# A nanobody on an S24 family peptidase: the interface, position by position

## The target surface

The surface covered by this nanobody was mostly greasy, with a charged and polar rim. The target was an S24 family peptidase from *Faecalicoccus pleomorphus*, possibly a single domain of it. No binding was ever measured: the structures and the effects described here were all computed by a model.

Target sequence: MKRIRTPELNIKLGEKPTDYFMLPKALCDENKTYFAFTASGDGMALENIRSGDIVIFEETDKIENGDIGCFRFKDNQMACKKYFYDEENKLHILEFCDLKQKPIIVKEKEKFQVLGKLAFVFNRKN

Parent sequence of the nanobody at the outset: QVQLQESGGGLVQAGGSLRLSCAASGSISRFGSMGWYRQAPGKQRELVAVIISGGTYYADSVKGRFTISRDNAKNTVYLQMDSLRPEDTAVYYCNAADASEDDEEYWGQGTQVTVSS

This is the structural model for those sequences.
């Protein structure tokens, strides 16, 4: 088993995360770094990611259209969403996968950072 | 020292089902993960399914067809295999990993699954 961090959404500046997730080594690429979240809400349900699932991201700043990523944007908001870049309008589009919610739009002038790309999902419900 | 023993393999026609069992000689509550791997002739061993306390993971090739489960009272892990295909033909191995950040893993001897067309 390999320990990977689980960043707290409410961690104060300068504090270290106290929680870790133990990832089976068979899933690890030793050349990659990972982080995990517990999913909140059902906004990614069409991708079989539901509230309470463990979602594991590869740390990277590279993201392609159609990828599921974890992002930090605007006033330190964080989201895990399907990514598209609208080249014509210069927009980062963060799509929910539930057929209900409108995309989160981030203008190119606004703060936008790719934190990681989806690697694995452990589904809590069987 | 924990020993893992697979059973339930065999010959089955495509579209059929099998249930694999992995009996442990001791308590399985100490393990951070238990899972199933398979190795087809001439191929490398691949992960099929993993169960941890927080959930389950499946390889894309088996999602929706295979189900991993465990029974802590019986110290046993199961793999229910439905809608079997010829490409599922392999030796299936049970694996367990200690919950600690060490390299201690335990493997069964394997059970053959053969799916005829």

Residues were counted sequentially along each chain as shown, not by an antibody numbering scheme.

In the predicted complex, the target offered F21, F120 and F122 from its strands, A26 and L27 from a helix, and M1 and P24 from loops. N123, N126 and K25 supplied polar and charged partners. On the binder, I52 lay against F21 and F122, and Y57 against L27, F120 and F122, both from CDR2. T56 hydrogen-bonded to N123 through its backbone and also to N126. S33 in CDR1 sat on M1 and P24, framework residues Y37 and L47 met A26 and L27, and D103 in CDR3 formed a salt bridge with K25.

Each mutant was built on the parent sequence, which changed only when a mutant was predicted to bind better.

## CDR2 strand and the CDR3 acid

With I52->L introduced, the predicted affinity of the binder for the target fell, so I52 stayed. In the parent sequence, I52 sat against the target's F21 and F122. The model gave no reliable placement for L52, so its contacts could not be read. Leucine is just as hydrophobic but branches differently, which suggests that side-chain shape mattered here.

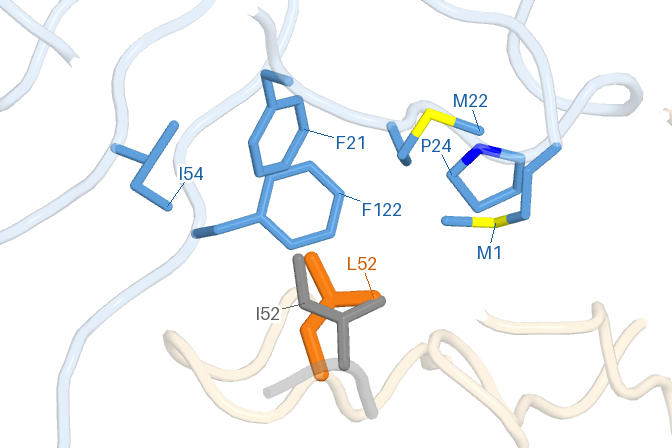
Close-up of I52->L near target residues M1, F21, M22, P24, I54 and F122, with the old side chain in gray, the new one in orange and the target's residues in blue. Dashes in these pictures mark polar contacts in a single prediction; the description keeps to bonds found in a majority of the models.

The G55->P, T56->I, Y57->G mutant was expected to show far weaker binding than the parent sequence, which was kept. Y57 had covered the target's L27, F120 and F122, T56 had bonded to N123 and N126, and G55 had made only light contact with the strand at F122 to R124. The mutant's placement was too uncertain to compare. Losing the aromatic ring of Y57 probably removed hydrophobic cover, but the three substitutions were not separated.

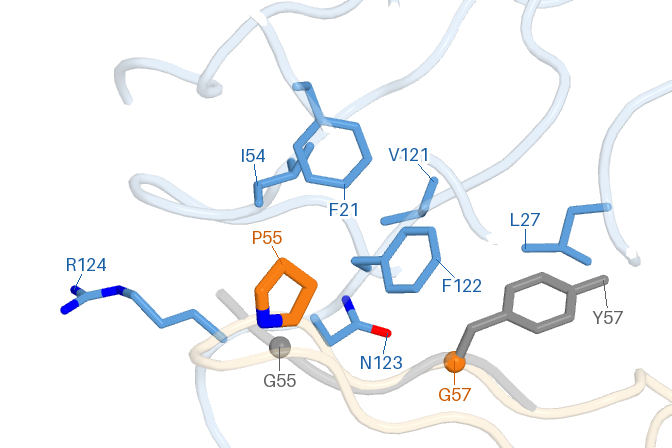
Close-up of Y57->G and G55->P, with the variant laid onto the earlier design's pose, near target residues F21, L27, I54, V121, F122, N123 and R124.

The D103->E mutant was set against the parent sequence, and its predicted binding was indistinguishable. The parent sequence was retained. D103 had formed a salt bridge with the target's K25; E103, with the same charge on a longer side chain, held no lasting contact. That bridge therefore seemed to contribute little to the prediction.

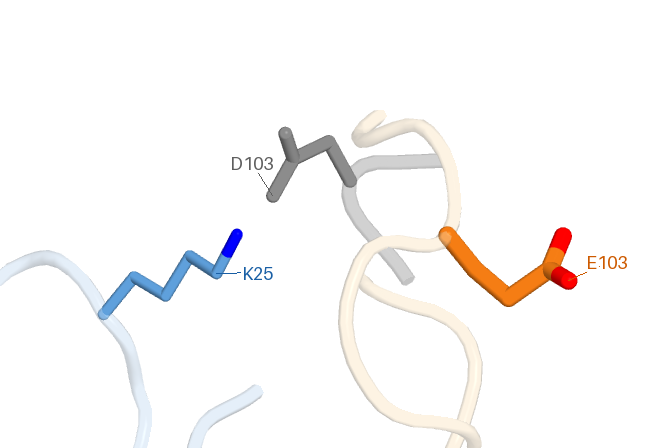
Close-up of D103->E near target residue K25.

If T56->V was introduced, binding was predicted to stay about the same, and T56 remained in the parent sequence. The backbone hydrogen bond to the target's N123 survived. The side chain gave up its contact with N126, including a hydrogen bond, and rested on K125 instead. The threonine hydroxyl appeared dispensable, presumably because the backbone bond did not rely on it.

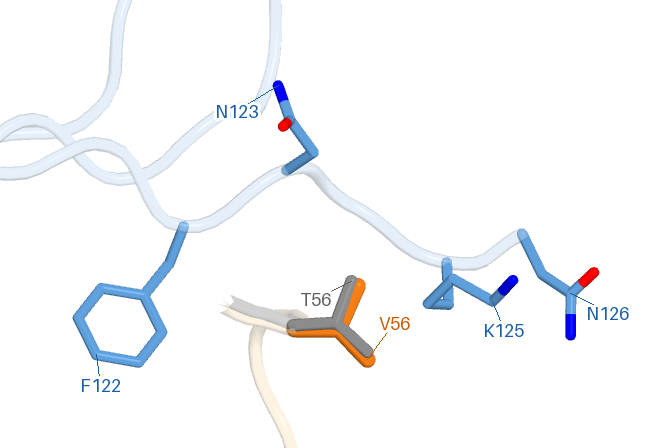
Close-up of T56->V near target residues F122, N123, K125 and N126.

Predicted binding was examined for the Y57->F, A97->P mutant, and the result was a loss relative to the parent sequence, which was not changed. Y57 had packed against the target's L27, F120 and F122, while A97 in CDR3 had no lasting contact. Neither new residue could be placed reliably. Proline restricts the backbone and may have disturbed the CDR3 loop, though the pair left the blame unassigned.

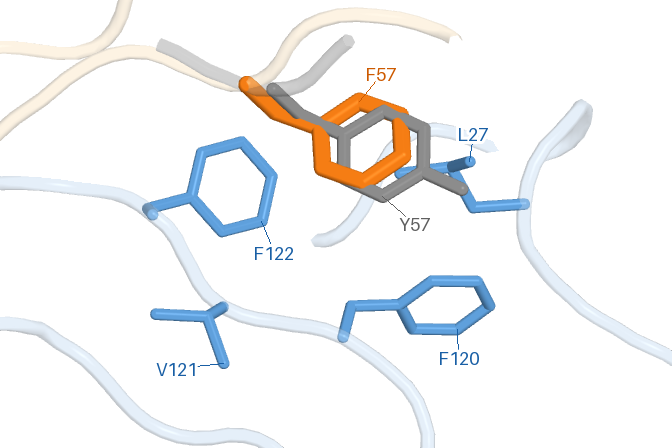
Close-up of Y57->F near target residues L27, F120, V121 and F122.

## CDR1 and its neighbours

With G32->A, T56->G and D98->H introduced together, predicted affinity fell, and none of the three was carried forward. G56 kept the backbone hydrogen bond to the target's N123 but lost everything the threonine side chain had made with N126. A32 and H98 touched M1 only lightly, as G32 and D98 had, and V50 gained contact with F122. The missing side chain at position 56 was a plausible cause, but it was not isolated.

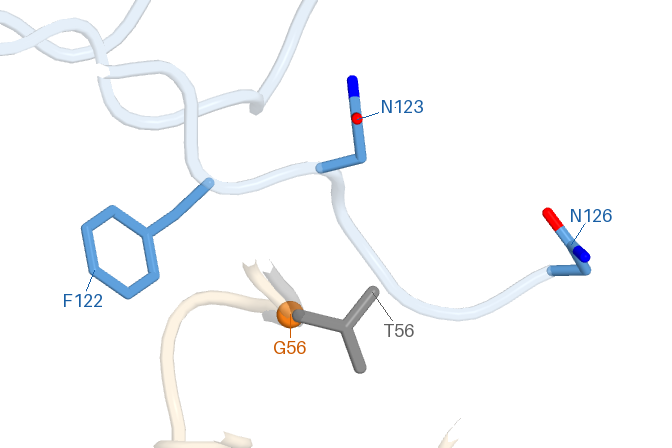
Close-up of T56->G near target residues F122, N123 and N126.

The S33->I mutant was expected to show weaker binding than the parent sequence, so S33 stayed. Both serine and isoleucine lay against the target's M1 and P24, and V50 additionally reached F122. These contacts did not explain the loss. The extra bulk of isoleucine may have fitted poorly at this spot.

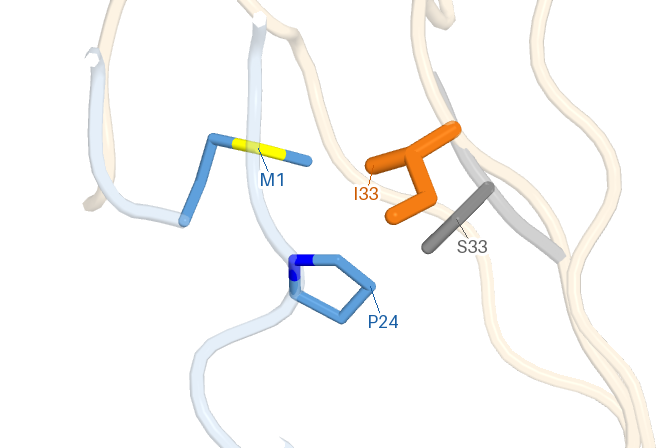
Close-up of S33->I near target residues M1 and P24.

The G32->M, Y57->F mutant was set against the parent sequence, and its predicted binding was inferior; the parent sequence stood. G32 had only grazed the target's M1, whereas Y57 had covered L27, F120 and F122. The new arrangement was not dependable enough to read. Methionine is far larger than glycine and may have crowded CDR1, but the effects of the two substitutions could not be told apart.

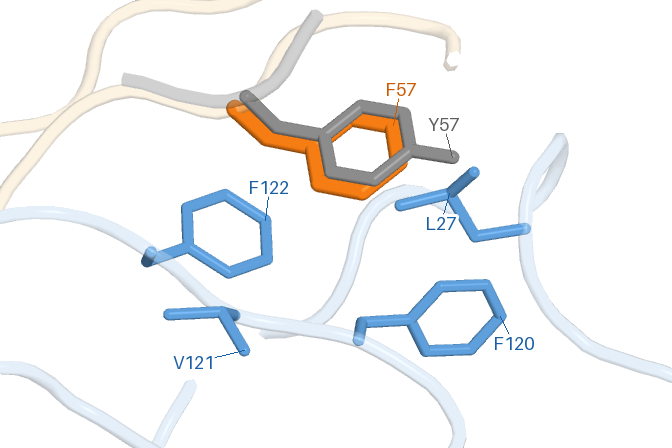
Close-up of Y57->F near target residues L27, F120, V121 and F122.

## CDR3 and the CDR2 turn

If D102->E and E105->Y were introduced, binding was predicted to weaken, and both original acids were kept. D102 had lightly touched the target's M1 and K25, contacts that E102 did not hold. Y105 still brushed K25 and added M1. Replacing E105 removed a negative charge near the positive K25, which may have contributed to the loss.

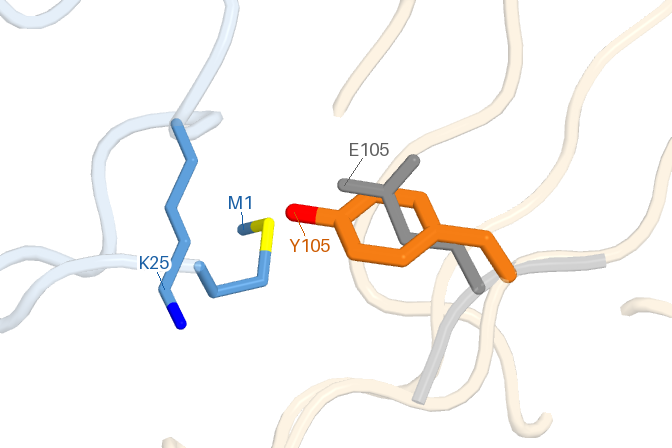
Close-up of E105->Y near target residues M1 and K25.

Predicted binding was examined for the G54->D, Y57->G, S100->D mutant, and the result was parity with the parent sequence, which was retained. G57 kept only light contact with the target's F120, V121 and F122, and lost L27. Meanwhile L47 and V50 moved onto F120, V50 also met F122, and D100 gained a backbone hydrogen bond to M1. D54 lightly touched N123, R124 and K125. The new hydrophobic contacts may have offset the lost tyrosine ring.

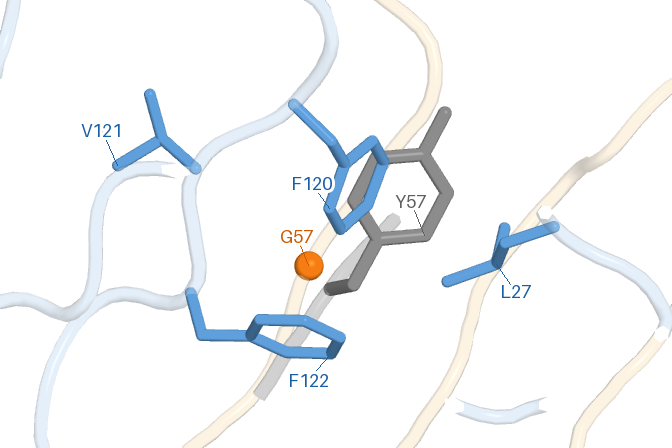
Close-up of Y57->G near target residues L27, F120, V121 and F122.

With S33->Y, G54->A and A99->L introduced, predicted affinity fell sharply, and the parent sequence was left as it was. S33 had rested on the target's M1 and P24. G54 had lightly touched I54, F122 and R124, and A99 had done the same with M1 and M22. No trustworthy placement emerged for the replacements. All three were larger than the originals, so crowding was a reasonable guess, with no single culprit.

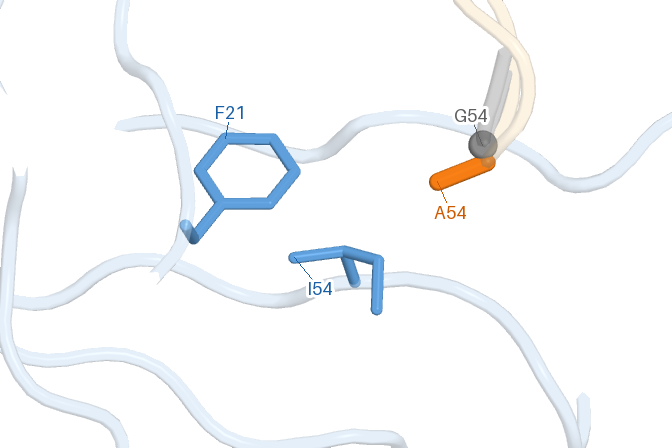
Close-up of G54->A near target residues F21 and I54.

The G54->R, A99->F mutant was expected to show far weaker binding than the parent sequence, and neither substitution was kept. G54 had lain lightly near the target's I54, F122 and R124, and A99 near M1 and M22. The mutant's contacts could not be resolved. Arginine brought positive charge towards the positive R124, a likely source of repulsion, although the phenylalanine could also have been responsible.

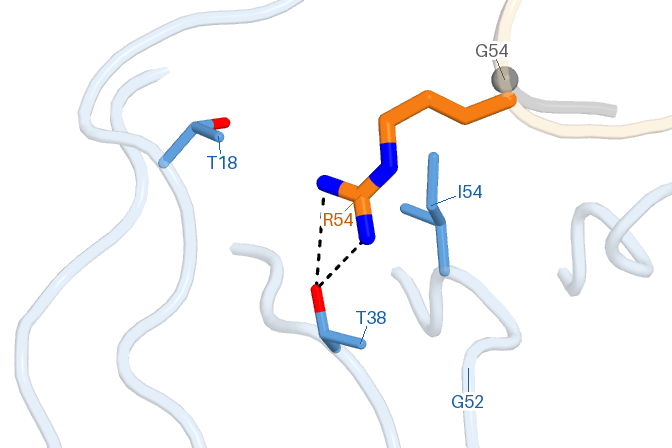
Close-up of G54->R near target residues T18, T38, G52 and I54.

## The tip of CDR2

The G55->F mutant was set against the parent sequence, and its predicted binding was superior, so F55 entered the parent sequence. G55 had only brushed the target's F122, N123 and R124. F55 packed firmly against all three and also against D53 and I54. The binder's pose shifted, bringing L47 onto P24 and giving G54 a backbone hydrogen bond to K125. A large aromatic side chain probably supplied hydrophobic cover that glycine could not.

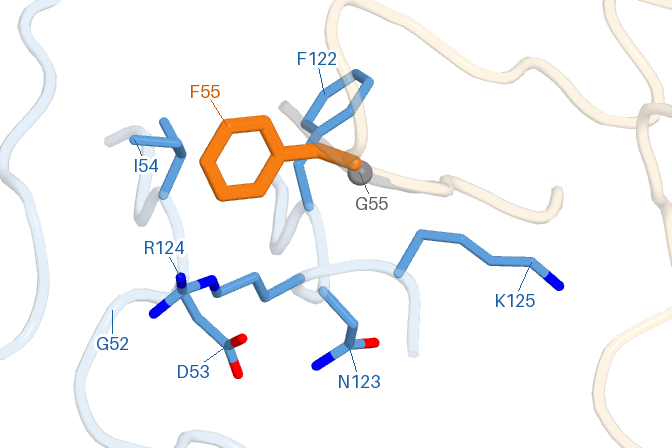
Close-up of G55->F near target residues G52, D53, I54, F122, N123, R124 and K125.

If V50->I, F55->R and Y57->W were introduced, binding was predicted to weaken greatly, and F55 remained in the parent sequence with V50 and Y57. The R55 side chain hydrogen-bonded to the backbone of the target's G52 and kept most of the phenylalanine's neighbours, but not D53. I50 left F122 for P24, W57 lost F120, and E101 lost its contact with R3. Placing arginine beside the target's R124 may have been costly, since like charges repel, but the three changes were not separated.

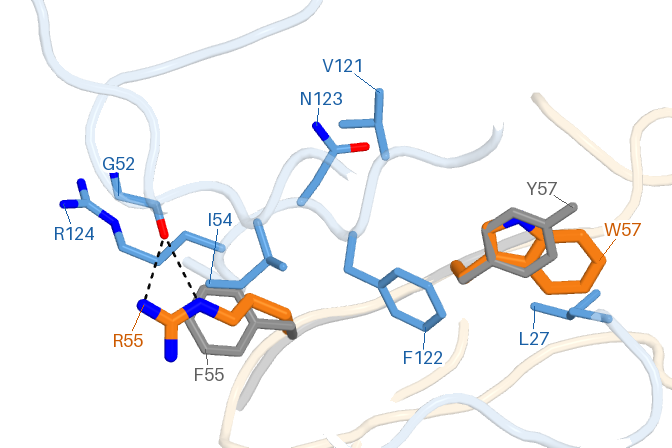
Close-up of F55->R and Y57->W near target residues L27, G52, I54, V121, F122, N123 and R124.

Predicted binding was examined for the I52->V, T56->I, Y57->F mutant, and the result was a gain over the parent sequence. All three substitutions were carried forward. V52 kept the target's F21, P24 and F122 and added M22. I56 preserved the backbone hydrogen bond to N123 and the contact with K125, and F57 still covered L27, F120 and F122. V50 gained P24 while L47 lost it. Contacts this similar did not account for the gain, nor did they show which substitution mattered.

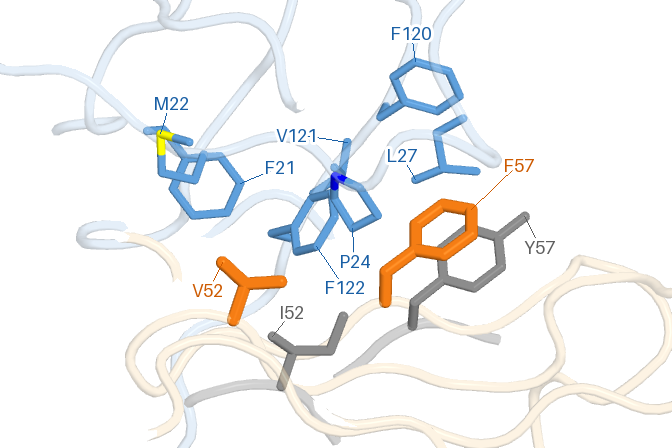
Close-up of I52->V and Y57->F near target residues F21, M22, P24, L27, F120, V121 and F122.

With G54->D and D98->T introduced, predicted affinity rose, and both entered the parent sequence. Position 54 kept its backbone hydrogen bond to the target's K125, and position 98 had no lasting contact before or after. The negative charge of D54 near the positive K125 offered a plausible reason, though D98->T could not be excluded.

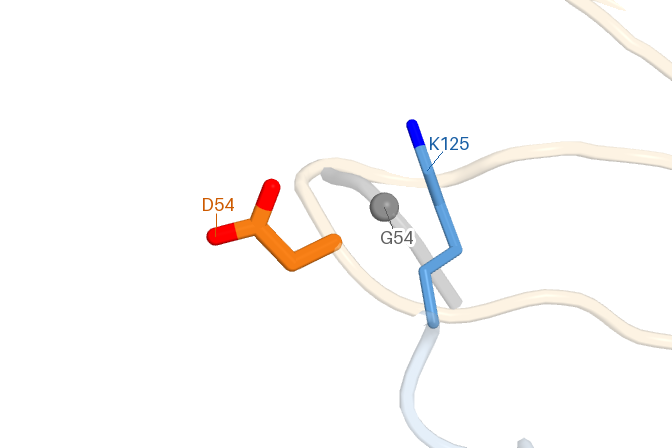
Close-up of G54->D near target residue K125.

## The assembled interface

This last mutant was the best design overall, and its binding was predicted to be far stronger than that of the starting sequence. It carried I52->V, G54->D, G55->F, T56->I, Y57->F and D98->T. In CDR3, E101 formed a salt bridge with the target's R3.

Final sequence: QVQLQESGGGLVQAGGSLRLSCAASGSISRFGSMGWYRQAPGKQRELVAVIVSDFIFYADSVKGRFTISRDNAKNTVYLQMDSLRPEDTAVYYCNAATASEDDEEYWGQGTQVTVSS

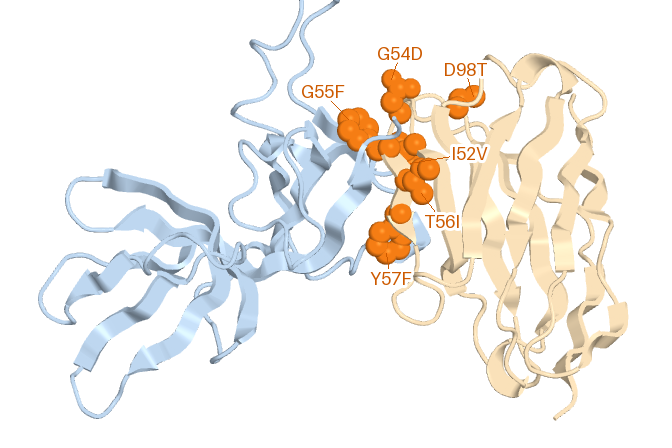
The whole final complex, with the target in pale blue, the binder in pale orange and the side chains that differ from the start shown as orange spheres.

## What this target wants from a binder

The predictions favored a CDR2 that laid hydrophobic side chains over the target's F21, L27, F120 and F122 and kept its backbone bonded to N123. The clearest lesson was at position 55, where phenylalanine alone brought a predicted gain. Proline and arginine there appeared only in much weaker combinations.

At position 52, a side chain branched close to the backbone, isoleucine or valine, looked safer than leucine. Position 56 tolerated valine, and isoleucine was part of both a gain and a large loss; its backbone bond to N123 mattered more clearly than a hydroxyl. Position 57 remained unsettled: phenylalanine belonged to one improved mutant and two weaker ones, and glycine to one at parity and one far weaker. An aromatic residue there still gave the broadest cover.

At position 54, aspartate suited the neighbourhood of K125, while arginine and alanine occurred only in much weaker combinations. Position 33 was best left small, since isoleucine alone was predicted to weaken binding. In CDR3, the D103 salt bridge with K25 seemed expendable, and larger residues at position 99 came only with large predicted losses, always alongside other changes. Overall, the predictions favored hydrophobic cover at the center, negative charge near the target's lysines, and no added positive charge beside R124.